The target was a bacterial protein annotated as molybdopterin-guanine dinucleotide biosynthesis protein A, or possibly one domain of it. Its site combined strands, adjoining loops and a helical segment, offering both nonpolar side chains and exposed backbone to a nanobody of 119 residues. All structures and binding effects described here were predicted by computer, and none was measured.

Target sequence: MRWVKGVKCLEEYVLELCFDNGERRRVDLRPHLSGEIFEPLKDVQYFRQVVVNTDIDTIVWPNNADFSPDFLYEISESLTEVAKPAKNNN

Starting nanobody: QVQLVESGGGLVQAGGSLRLSCAASGSISSNNFMGWYRQAPGKQRELVAAIASVGITYYADSVKGRFTISRDNAKNTVYLQMNSLKPGDTAVYYCNLRASSWEENYDYWGQGTQVTVSS

Predicted structure:
Amino acid sequence: MRWVKGVKCLEEYVLELCFDNGERRRVDLRPHLSGEIFEPLKDVQYFRQVVVNTDIDTIVWPNNADFSPDFLYEISESLTEVAKPAKNNN
Amino acid sequence: QVQLVESGGGLVQAGGSLRLSCAASGSISSNNFMGWYRQAPGKQRELVAAIASVGITYYADSVKGRFTISRDNAKNTVYLQMNSLKPGDTAVYYCNLRASSWEENYDYWGQGTQVTVSS
């Protein structure tokens, strides 16, 4: 099970996440903001107010909207170039 | 290290008002929000209101129109103005601060302040 250690807003609806395994990953949440609790996040200024909630080890917003760490990992893409130590995963 | 000091709780008659304050001491990253949670006996802690450092707010449906959250960023202090209080608002109110910087995350809680609304 993954957990989120860090978050940074890169651009509109796009975050950089740091996971427990040290990976840095980019996630575009724009297609995933459907539902009542996510409606405020469509405002970019609101979206930027994201932090890590250390009790549940994932990102949250002021209204307690969140995403599971496993979902964030699944839909994100690695920021790692070919030169990173990913070849040690063999 | 951040410390949160709550004040302003007490006993009040239904229909009355109280103002809660929570002062955060210490160094806080600019990416943060503060809020108020409450917990009545036998119930789970629930979010009441939150405010980000940029002034964006959230209110639980049960308090909309009655409670107002505000923030003084120079003092790192959050306020909750509670009007038209009902017995169902009786709870311990907790101040919360969540802040993140890259790979450093802070989640602080106050000790709580009792609000009791008599019928």

Residues are numbered sequentially along each chain, without an antibody numbering scheme. In the starting model, the nanobody's CDR3 lay against target strands around K5–K8, E16–C18 and V51–N53. CDR1 met target V50, V51, W61 and P62, while CDR2 reached the helical Q45, Y46 and Q49 and the P62–N63 loop. Framework residues met target N63 and N64. Every substitution was made in the nanobody, and each variant was compared with the template, the best design up to that point.

The CDR3 substitutions A99N and N105K gave a much poorer predicted binder. In the template, A99 grazed target V51, while N105 hydrogen-bonded to the backbone of target K5 and rested against V52. The variant could not be placed reliably. A long, positive lysine may have been ill suited to the space beside target K5, but the two effects could not be separated.

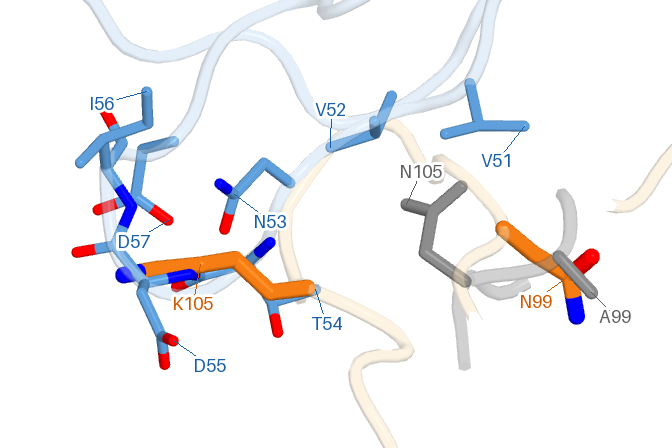
N105K and A99N laid onto the template's pose near target V51–D57, with old side chains in gray, new ones in orange and target residues in blue. Each close-up shows one of several predicted models, with close polar atoms joined by dashes; the description keeps to bonds found in a majority of the models.

S100M with N105D was computed to be strongly unfavorable. The nanobody's S100 had touched target V51 and hydrogen-bonded to the backbone of V52, and no dependable complex emerged after the change. Methionine lacks serine's hydroxyl, and aspartate lacks the amide donor of N105, so either could have cost a bond to the target backbone.

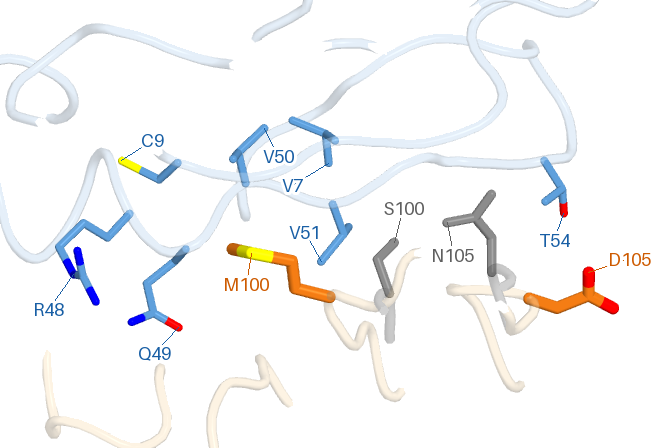
S100M and N105D with target V7, C9, R48–V51 and T54.

R98Y, alone in CDR3, made a far poorer predicted binder. The arginine had lain against target V51 and N53, whereas the tyrosine variant had no convincing placement. A rigid ring probably could not follow the path of arginine's flexible chain or replace its charged tip.

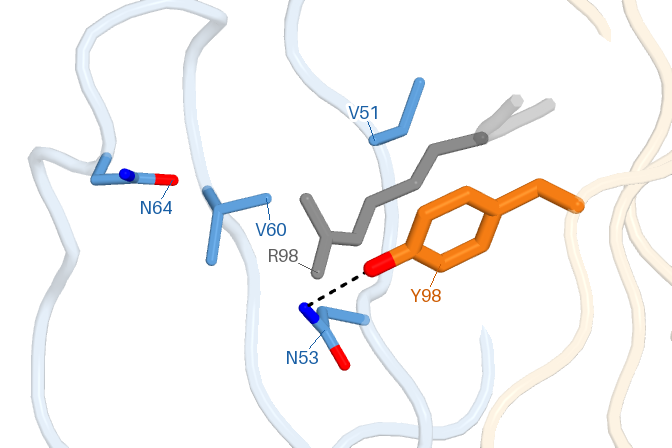
R98Y with target V51, N53, V60 and N64.

N105S was computed to be favorable and became the template. Serine kept both the hydrogen bond to the target K5 backbone and the contact with V52. Elsewhere, the nanobody's R98 gained a hydrogen bond to target N53, D107 gained one to the T54 backbone, and Y58 reached P62, although W102 lost touch with target G6, V7 and L17. The shorter polar side chain apparently did the same local job while letting the loop settle differently.

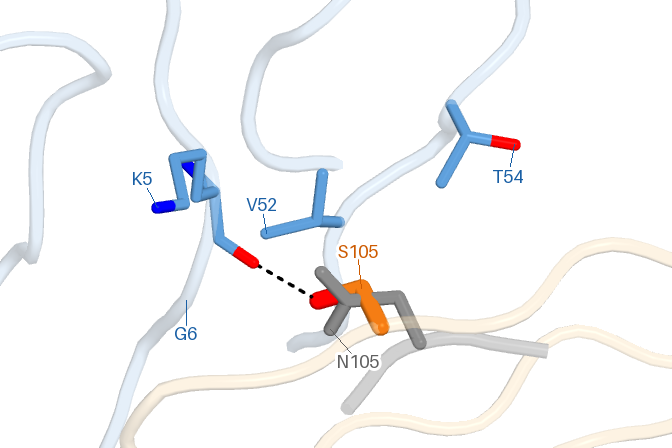
N105S with target K5, G6, V52 and T54.

The CDR3 substitution D107F produced a much poorer predicted binder. The aspartate had hydrogen-bonded to the backbone of target T54, despite lying near the like charge of D55. Phenylalanine removed that potential repulsion, yet the complex became uncertain. Polar bonding at this spot seemed to matter more than relief of the charge.

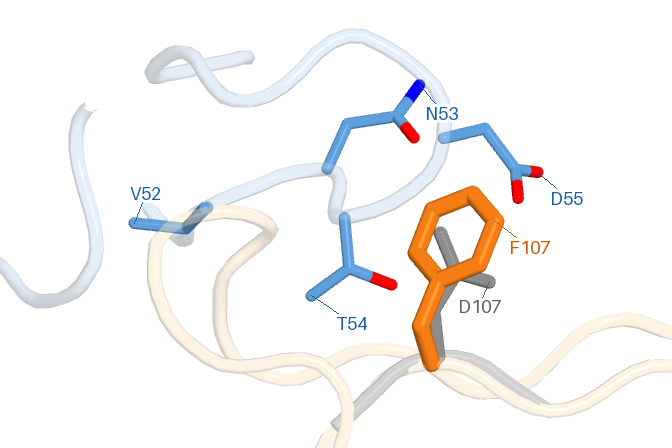
D107F laid onto the template's pose beside target V52–D55.

Pairing S29F in CDR1 with E103D in CDR3 was computed to be highly unfavorable. S29 had made no consistent contact with the target, and E103 had leaned on target C18. With no trustworthy arrangement for the variant, the contacts did not explain the loss.

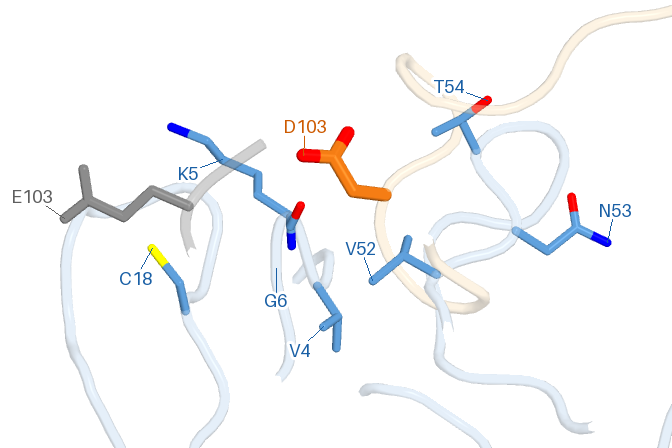
E103D laid onto the template's pose near target V4–G6, C18 and V52–T54.

E103D with its neighbor E104I gave a better predicted binder, and both were carried forward. The shorter D103 only brushed target K5, G6, C18 and R24, while I104 grazed K5 and G6, much as E104 had grazed K5. The clearer change was between the main chains, where the nanobody's S101 now hydrogen-bonded to target V7 and S105 to target K5. The pair may have shaped CDR3 to fit the strand, though neither could take sole credit. The result also cast suspicion on S29F in the preceding variant.

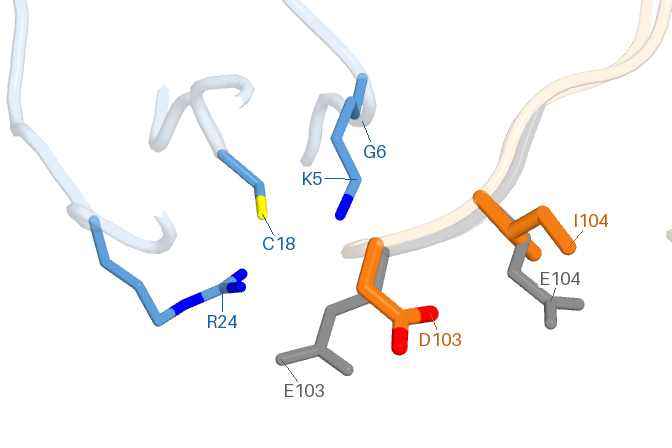
E103D and E104I with target K5, G6, C18 and R24.

S101Q together with D107Q yielded a far poorer predicted binder, with no well-defined complex. S101 had supplied the backbone bond to target V7, and D107 had rested against target T54. Glutamine has the same backbone groups as serine, so any harm at 101 presumably came through bulk or loop shape. The lost charge at 107 was another possible cause.

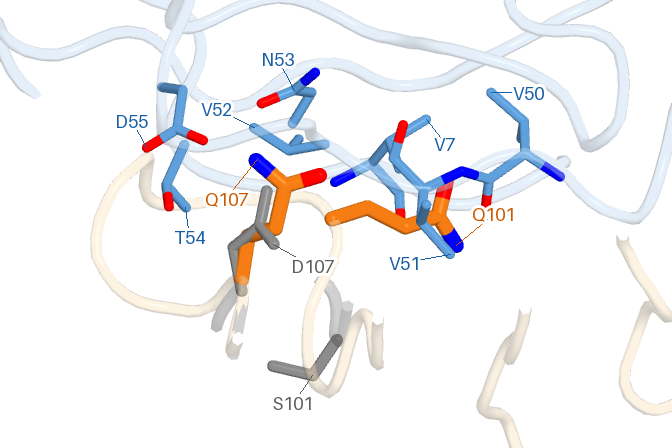
S101Q and D107Q laid onto the template's pose near target V7 and V50–D55.

A50L in CDR2 with S101A in CDR3 was computed to be very unfavorable, and the binding geometry was left unresolved. The small A50 had sat against target P62, where leucine may have lacked room. Alanine at 101 could in principle still bond to target V7 through its backbone, but the missing hydroxyl might have helped support the loop.

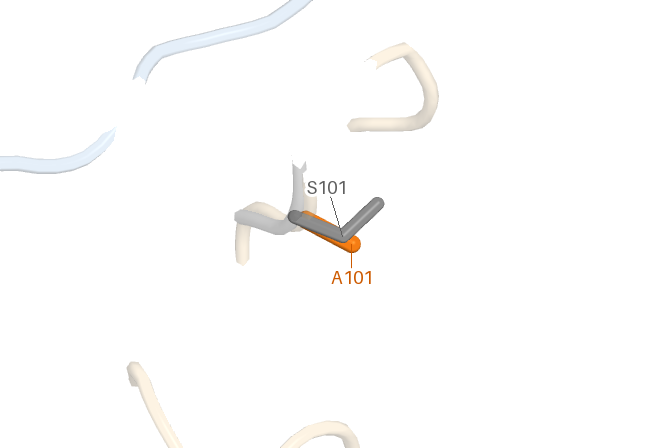
S101A, with no target residue close enough to be drawn.

The variant carrying N31V in CDR1 and S100L was a much poorer predicted binder. N31 and S100 had hydrogen-bonded to the backbone of target V50 and V52, respectively. Neither replacement has a side chain able to make such a bond, which may explain why no credible complex was found.

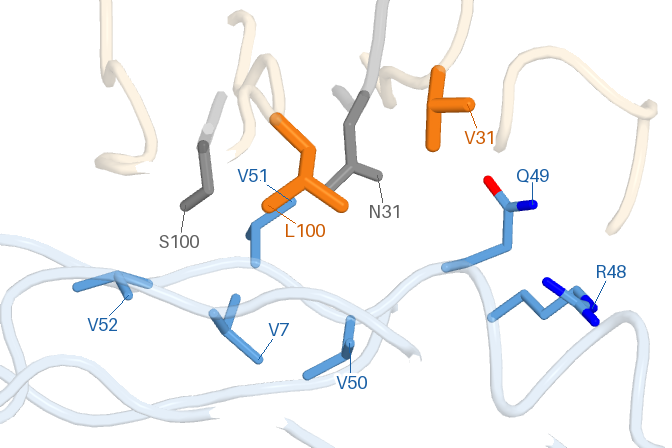
S100L and N31V with target V7 and R48–V52.

N32G in CDR1 and Y58N in CDR2 were together computed to be strongly unfavorable. N32 had only skimmed target V51, but Y58 had covered target P62 and N63. The variant's position was uncertain. Aromatic rings pair well with proline, making the lost tyrosine a plausible cause, although glycine could also have loosened CDR1.

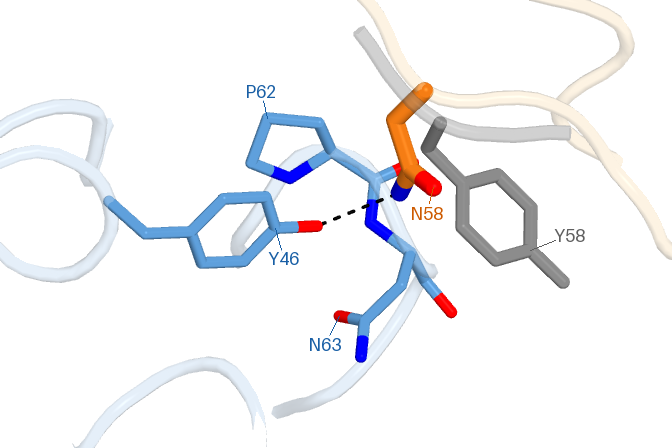
Y58N with target Y46, P62 and N63.

A far poorer predicted binder resulted from F33G in CDR1 with Y106R in CDR3. F33 had filled a nonpolar patch formed by target V51, W61 and P62, while Y106 made only glancing contact with target T54. No reliable placement remained. Glycine would have left the patch uncovered, but the arginine may have contributed as well.

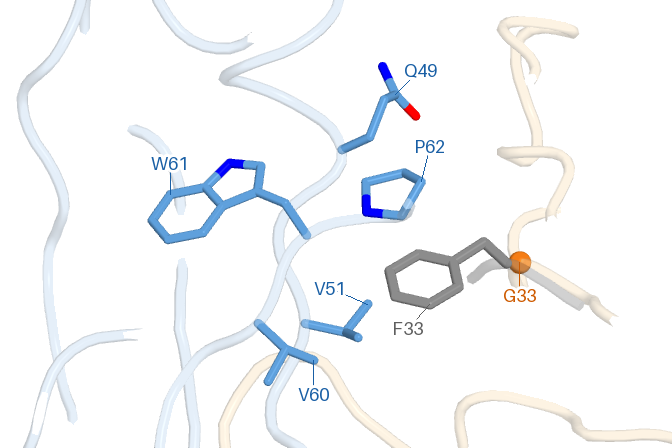
F33G laid onto the template's pose near target Q49, V51 and V60–P62.

F33L with D107E was computed to be favorable, and the pair entered the template. Leucine kept contact with target V51 and P62 while giving up W61. Where D107 had simply rested against target T54, the longer E107 also hydrogen-bonded to that residue and to the backbone of both T54 and D55. The nearby negative charge of target D55 remained, and the nanobody's R98 lost its bond to target N53. Glutamate's extra reach was a plausible source of the gain, though it was not tested apart from the leucine.

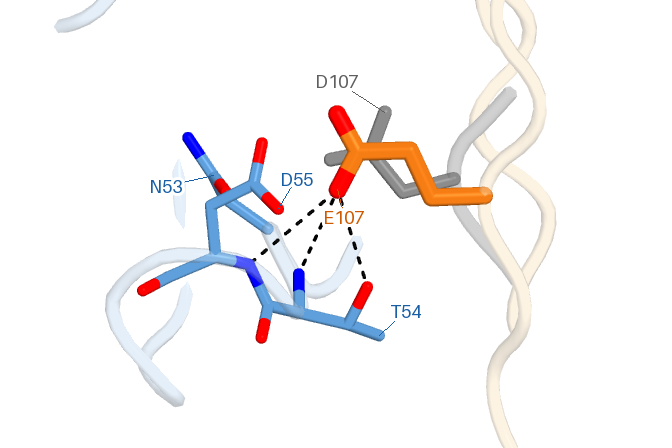
D107E with target N53, T54 and D55.

Y106L by itself gave a much poorer predicted binder that could not be positioned with confidence. The tyrosine had scarcely met target T54, so direct contacts did not account for the result. It may instead have braced CDR3 from within the nanobody.

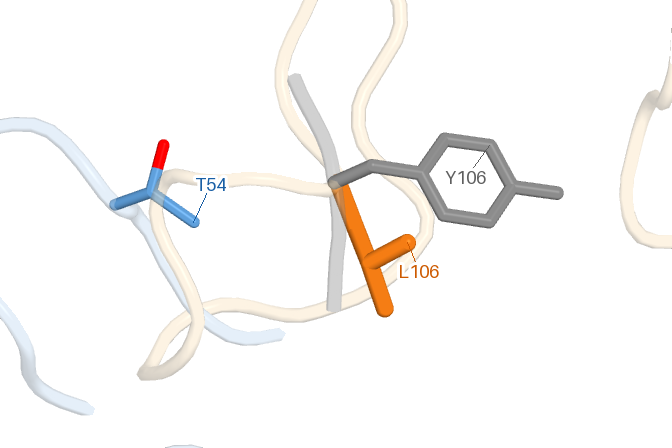
Y106L laid onto the template's pose beside target T54.

Restoring phenylalanine through L33F, along with S100G, was computed to be highly unfavorable and left the complex poorly defined. L33 had touched target V51 and P62, and S100 had bonded to the V52 backbone. Since earlier templates had accommodated phenylalanine, the likelier cause was glycine, which removes the hydroxyl and adds flexibility.

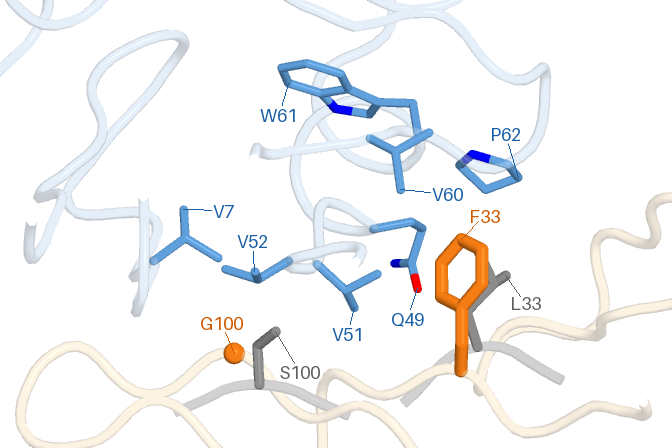
L33F and S100G with target V7, Q49, V51, V52 and V60–P62.

A50V combined with Y106L was a far poorer predicted binder, again without a dependable placement. A50 and Y106 had only lightly touched target P62 and T54, respectively. Because Y106L alone had already caused a large predicted loss, little could be learned about the valine.

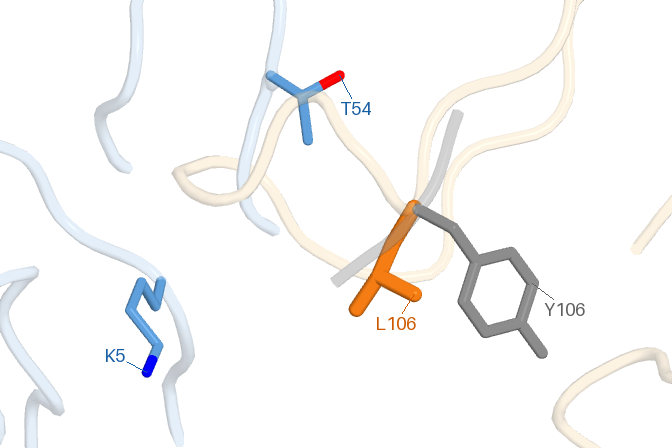
Y106L laid onto the template's pose near target K5 and T54.

L33Y with I104V was computed to be very unfavorable. L33 had met target V51 and P62, I104 had grazed target K5 and G6, and the variant's arrangement was uncertain. Tyrosine may have forced a hydroxyl into the nonpolar patch, or the smaller valine may have altered CDR3.

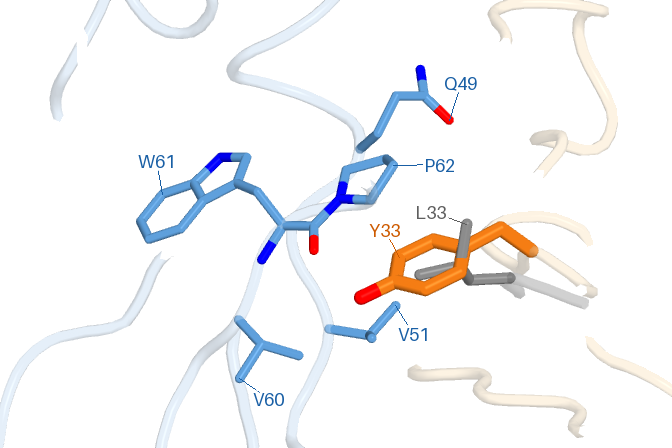
L33Y with target Q49, V51 and V60–P62.

I56L in CDR2 with the reversion D103E gave a much poorer predicted binder. Leucine touched the same target residues as isoleucine had, namely Q45, Y46 and Q49. E103 only brushed target K5, G6 and C18, whereas D103 had by then settled against C18. These modest differences did not explain so large a loss.

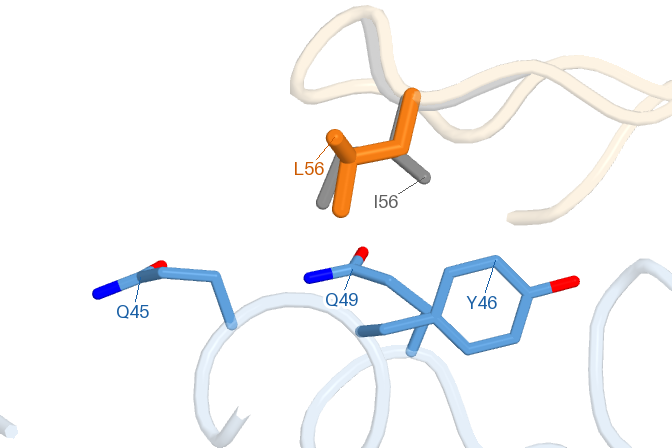
I56L with target Q45, Y46 and Q49.

The best design overall carried F33L, E103D, E104I, N105S and D107E. It was a far better predicted binder than the starting nanobody, and its interface was modelled with confidence.

Final nanobody: QVQLVESGGGLVQAGGSLRLSCAASGSISSNNLMGWYRQAPGKQRELVAAIASVGITYYADSVKGRFTISRDNAKNTVYLQMNSLKPGDTAVYYCNLRASSWDISYEYWGQGTQVTVSS

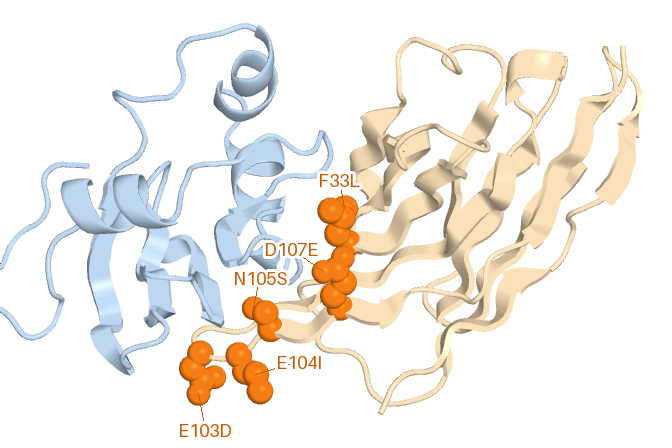
The final complex, with the target in pale blue, the nanobody in pale orange and side chains differing from the start as orange spheres.

The predictions favored a binder that satisfied this target's exposed backbone. The nanobody's S101 and S105 paired main chain to main chain with target V7 and K5, while N31 and S100 bonded to the backbone of target V50 and V52. Small polar side chains suited these positions, with the clearest evidence for serine at 105. Glutamate at 107 reached target T54 and D55 despite the like charge, and framework Y37 and W109 bonded to target N64 and D55.

Around these bonds, the models favored well-fitted side chains. Leucine or phenylalanine at nanobody position 33 covered target V51 and P62, Y58 lay over P62 and N63, and R98 spanned V51 and N53. The nanobody's A52, V54 and I56 met the target helix, W102 met target K8 and R24, and D103 and I104 were favored as a pair.

The clearest things to avoid, by prediction, were tyrosine at nanobody position 98, phenylalanine at 107 and leucine in place of Y106, even though that tyrosine hardly met the target. Replacing S100 or S101, enlarging A50 and putting glycine or tyrosine at 33 also accompanied large predicted losses, but only alongside other substitutions, so those warnings were less certain.